# Shaping a minibinder against PurS

A valine in a target loop, met by both a strand and a helix of the starting binder, is the most distinctive residue of this site. It belongs to PurS, a subunit of bacterial phosphoribosylformylglycinamidine synthase.

Target sequence: MKEFKVKVEVRLKPVVLDPQGKSVLSALANLGFEEVHDARVGKLIELRIKDGSAEGVRNRVDEMCRKLLSNPVIEDFVVNIEE

Starting minibinder, 94 residues: GYKFEFEFKSKNVILDLKLEDGILKISYGNKRHGGYPDEADMKFKLKGKEAEDAIEILEAIIEELEEQGEEEYEEAIEKLEELLEYVEEVYESQ

All structures here are computed, and each mutation's effect is inferred from how a prediction scores the interface, rather than measured.

## The binder's loop and fourth strand

Problem: Binder loop residue H33 lies against target S70, N71 and P72 and hydrogen-bonds to the S70 backbone. What does H to Y at position 33 do?

Solution: Predicted binding is improved, and this variant becomes the current lead. Tyrosine gives up the hydrogen bond but keeps the packing and adds target K67 and L68. The wider coverage probably outweighs the lost bond.

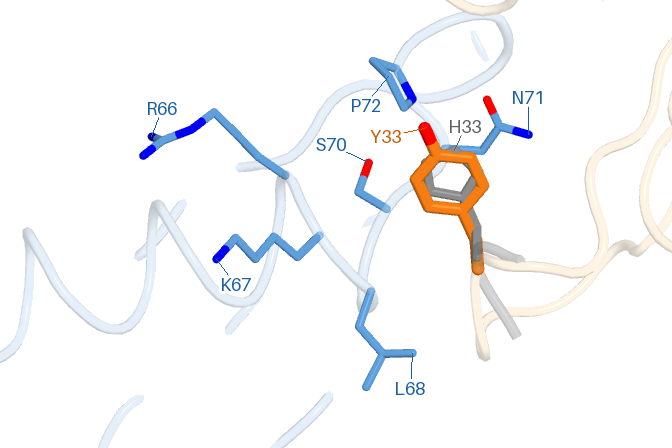
H to Y at position 33, old side chain gray and new orange, with target R66, K67, L68, S70, N71 and P72 in blue. Here and below, any dashes link polar atoms that lie close in one sampled model; the text goes by what most predictions agree on, which may be fewer bonds.

Problem: On the binder's fourth strand, D41 pairs backbone to backbone with target L17, and M42 rests on target V15 and V16. How do D to L at position 41 and M to R at position 42 fare together?

Solution: The variant comes out far behind in the prediction, with no reliable placement on the target. A charged arginine may suit the valines poorly, though either mutation could be responsible.

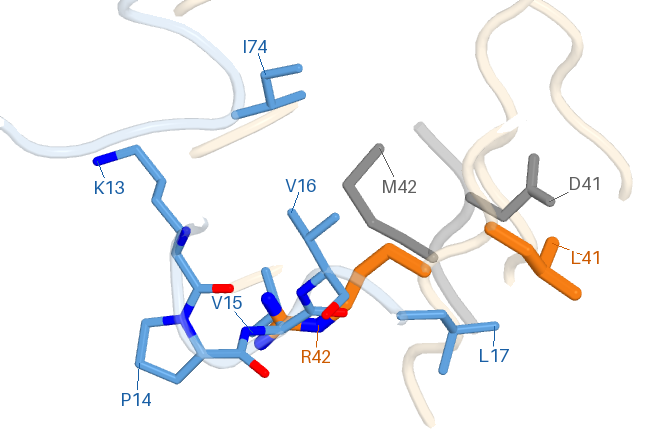
D to L at position 41 and M to R at position 42, overlaid on the earlier pose near target V15, V16 and L17.

Problem: The backbone of binder loop residue Y36 hydrogen-bonds to target K43. What follows from Y to L at position 36?

Solution: Predicted binding is reduced. Leucine only grazes target K43 and E75, and the bond is gone, perhaps because the new side chain shifts the loop's backbone.

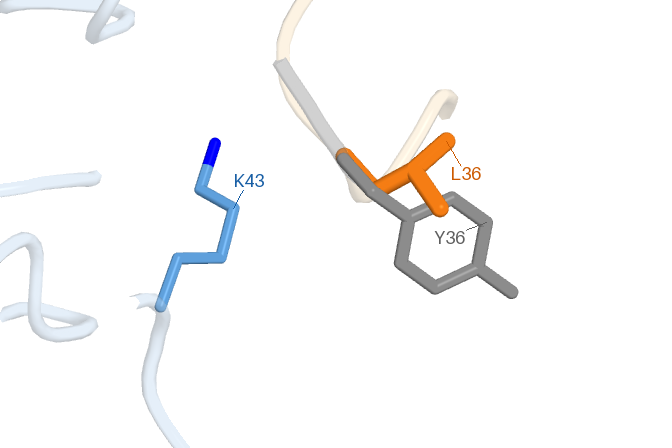
Y to L at position 36, beside target K43.

Problem: In the same loop, P37 sits against target L12 and I74. What about P to Y at position 37?

Solution: It is far inferior by the score, and its docking is uncertain. Proline restricts the backbone, so its loss may loosen the loop.

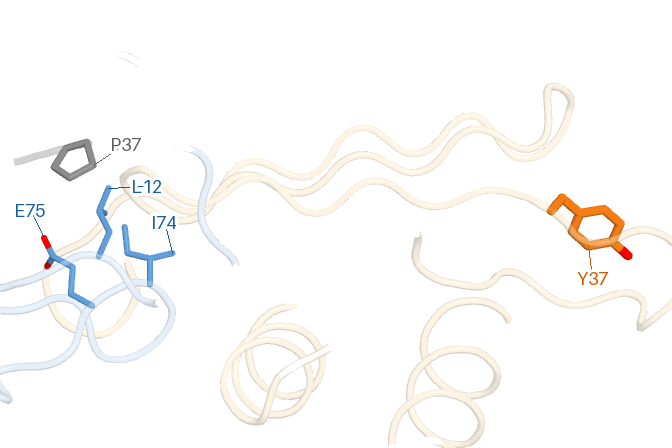
P to Y at position 37, overlaid on the earlier pose near target L12, I74 and E75.

## Around target V73 and I74

Problem: Binder strand residue A40 touches target I74, and binder helix residue E64 touches target V73. What comes of A to G at position 40 with E to P at position 64?

Solution: Predicted binding is greatly reduced, and no dependable complex emerges. Glycine tends to weaken strands and proline to break helices, so either could disturb the fold.

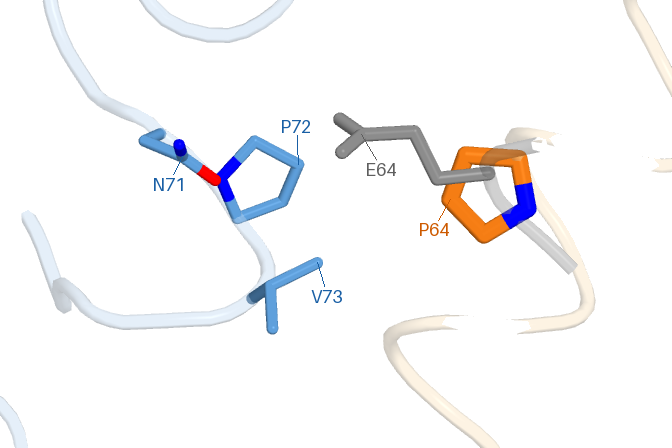
E to P at position 64, overlaid on the earlier pose near target N71, P72 and V73.

Problem: A60, in the binder's helix, also meets target V73. How does A to Y at position 60 compare?

Solution: It comes out far behind, and the prediction cannot place it with confidence. The rigid ring may be too bulky here.

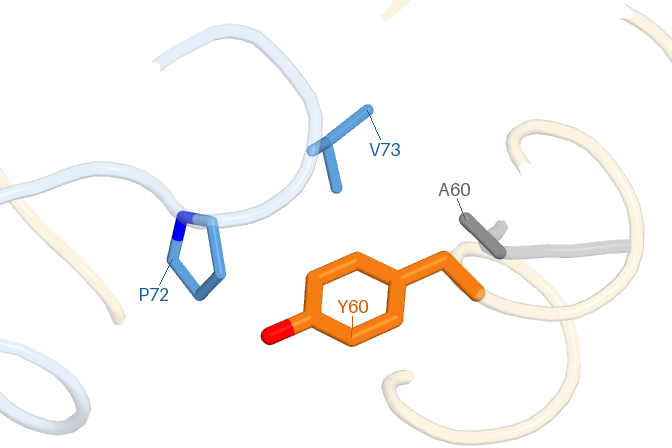
A to Y at position 60, with target P72 and V73.

## The loop and strand contacts

Problem: Binder loop residue G34 shares a backbone hydrogen bond with target L68. What does G to F at position 34 do?

Solution: The variant is superior by the score and becomes the current lead, retaining Y33. F34 keeps the bond and lays its ring against L68, plausibly a useful hydrophobic contact. Its backbone also bonds to target K43, while binder Y36 loses its bond to that lysine.

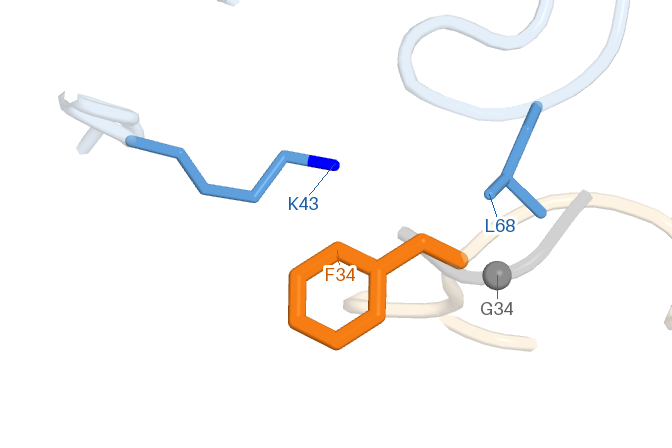
G to F at position 34, with target K43 and L68.

Problem: Y28, on the binder's third strand, presses against target V73, while binder P37 now only brushes target L12. What happens with Y to F at position 28 plus P to Y at position 37?

Solution: Predicted binding is sharply reduced, with no trustworthy arrangement of the two chains. The mutation at 37 has this effect alone in an earlier lead, so little can be concluded about F28.

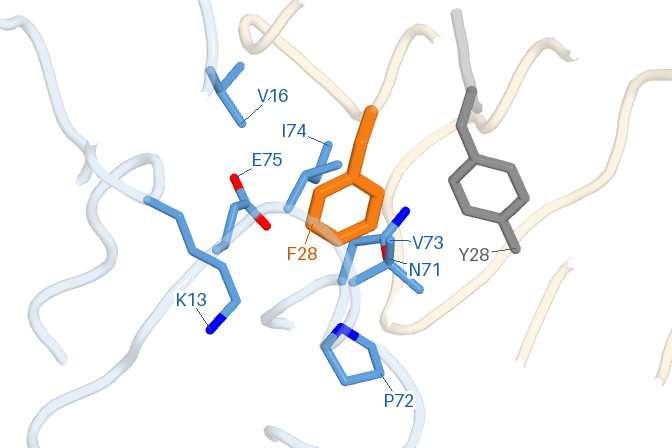
Y to F at position 28, overlaid on the earlier pose near target P72, V73 and I74.

Problem: Binder P37 still has its light contact with target L12. How does P to L at position 37 fare?

Solution: This variant is far inferior by the score, and its placement is unresolved. With both leucine and tyrosine costly here, proline's control of loop shape probably matters more than its packing.

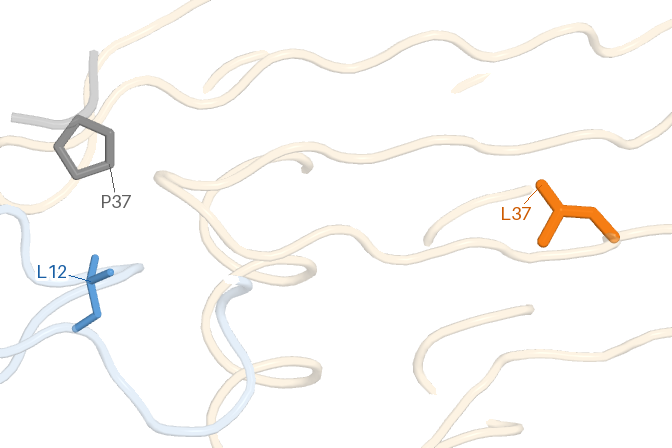
P to L at position 37, overlaid on the earlier pose near target L12.

Problem: Binder D41 bonds through its backbone to that of target L17. What does D to N at position 41 do alone?

Solution: It comes out far behind in the prediction, without a reliable binding position. The contacts do not explain this, since asparagine offers the same backbone groups.

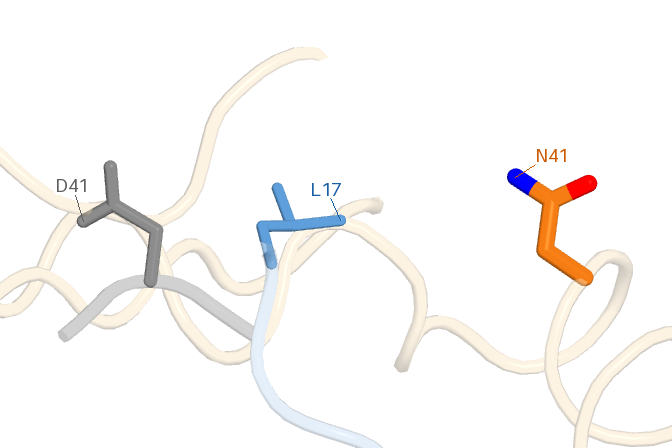
D to N at position 41, overlaid on the earlier pose near target L17.

Problem: Binder Y28 lies against target V73. What follows from Y to K at position 28?

Solution: Predicted binding is greatly reduced, and the docking is uncertain. A flexible, charged lysine is probably a poor substitute for a ring beside valine.

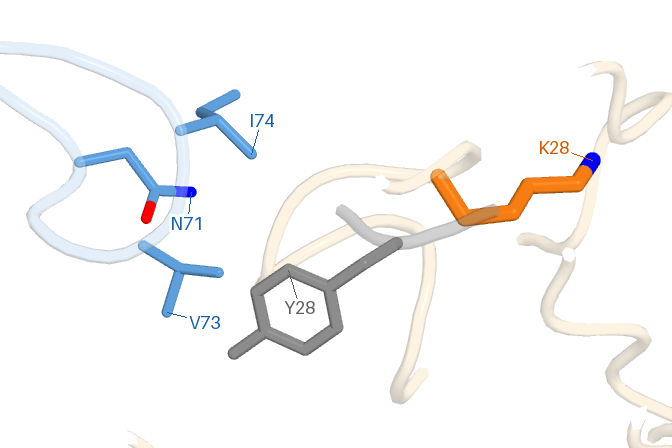
Y to K at position 28, overlaid on the earlier pose near target N71, V73 and I74.

Problem: Binder Y36 now rests on target Q20, and binder D41 still pairs with target L17. What comes of Y to G at position 36 with D to N at position 41?

Solution: The pair comes out ahead in the prediction, and both join Y33 and F34 in the current lead. G36 only skims target K43 and E75, and N41 keeps the backbone bond to L17. Since N41 alone is so costly, glycine appears to change its setting, perhaps by relaxing the loop. G36 is not tested alone, so its share of the gain is unknown.

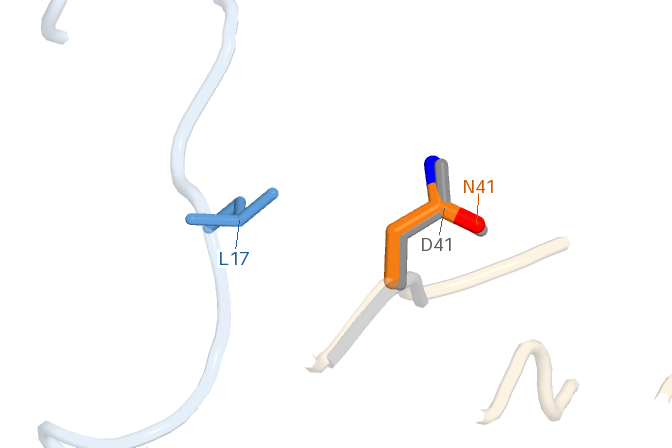
D to N at position 41, beside target L17.

## The helix face and neighboring contacts

Problem: Binder A60 touches target V73. What does A to S at position 60 do?

Solution: Predicted binding is essentially unchanged, and the current lead keeps alanine. Serine also meets V73, probably being small enough to fit the same space.

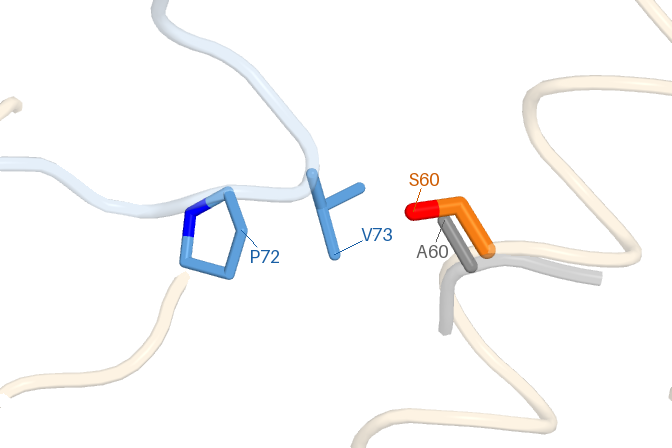
A to S at position 60, with target P72 and V73.

Problem: Binder strand residue F44 contacts target V15, and binder helix residue I61 contacts target V73. How do F to V at position 44 and I to T at position 61 fare?

Solution: The variant is inferior by the score. Both smaller side chains scarcely reach their valines, and binder D53 loses target V15, although binder M42 gains target I74. Thinner hydrophobic packing is the likely cause, but the two mutations cannot be separated.

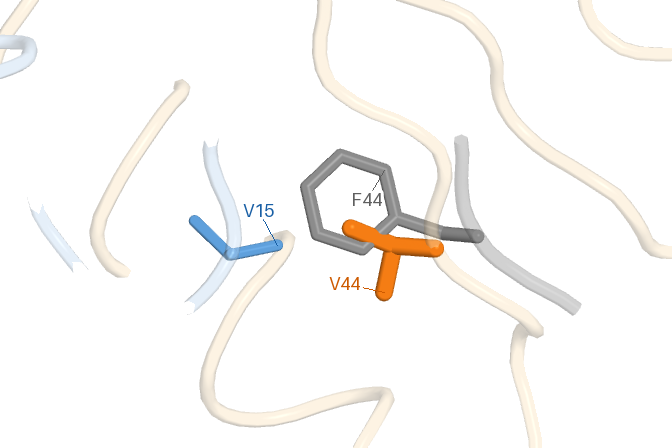
F to V at position 44, beside target V15.

Problem: With binder A60 still against target V73, what about A to M at position 60?

Solution: It comes out about level in the prediction and is not carried forward. Methionine keeps the V73 contact, and may bend to fit where tyrosine cannot.

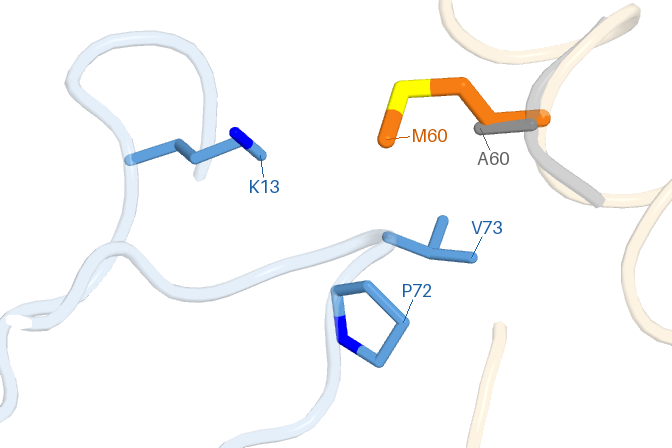
A to M at position 60, with target K13, P72 and V73.

Problem: Binder Y33 covers target K67, L68, S70, N71 and P72, and binder A60 meets target V73. What happens with Y to L at position 33 plus A to M at position 60?

Solution: Predicted binding is greatly reduced. L33 retains only target N71, while M60 touches target P72 and V73. New backbone hydrogen bonds, from binder G35 to target L68 and binder G36 to target E75, do not compensate. Because M60 alone is neutral, losing the ring at 33 is the likely cause.

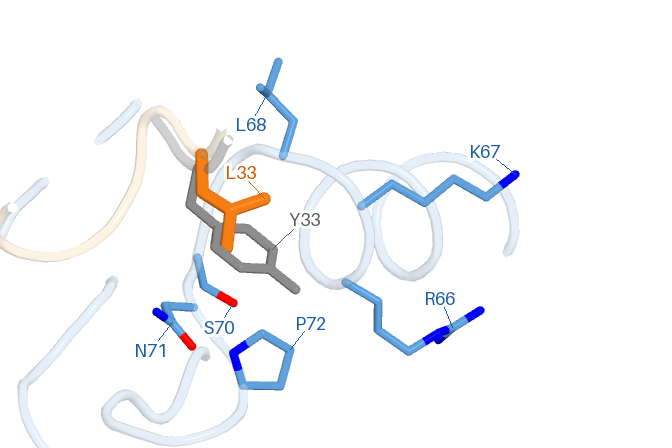
Y to L at position 33, with target R66, K67, L68, S70, N71 and P72.

## The whole interface

The best design carries H to Y at position 33, G to F at position 34, Y to G at position 36 and D to N at position 41. It is far superior to the start by the score, and its interface is confidently predicted.

Final sequence: GYKFEFEFKSKNVILDLKLEDGILKISYGNKRYFGGPDEANMKFKLKGKEAEDAIEILEAIIEELEEQGEEEYEEAIEKLEELLEYVEEVYESQ

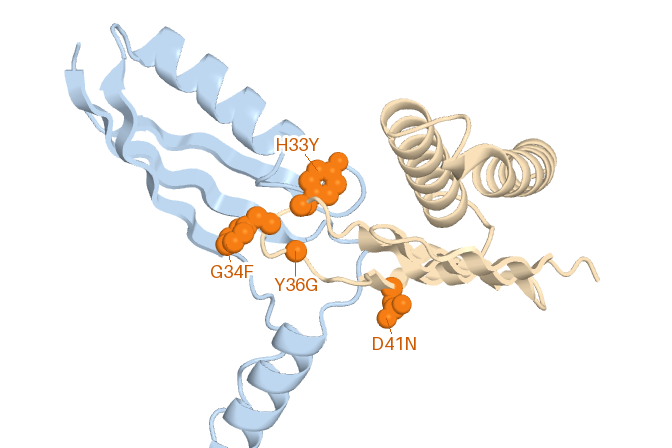
The final complex, target pale blue and binder pale orange, with side chains that differ from the start as orange spheres.

The predictions favor aromatic rings in the binder's loop: Y33 across target K67, L68 and S70 to P72, and F34 on target L68, with backbone bonds to target L68 and K43. They favor proline at binder position 37, beside target L12 and I74, and backbone pairing between binder position 41 and target L17. Asparagine at 41 is favored only alongside G36.

The target's valines appear to want substantial hydrophobic partners: binder Y28 and I61 at V73, and binder M42, F44 and I57 at V15. Binder position 60 accepts alanine, serine or methionine, but not tyrosine. The predictions argue against lysine at 28, leucine at 33 and replacing P37. Less certainly, because those mutations come in pairs, they also disfavor arginine at 42, smaller side chains at 44 and 61, glycine in the strand and proline in the helix.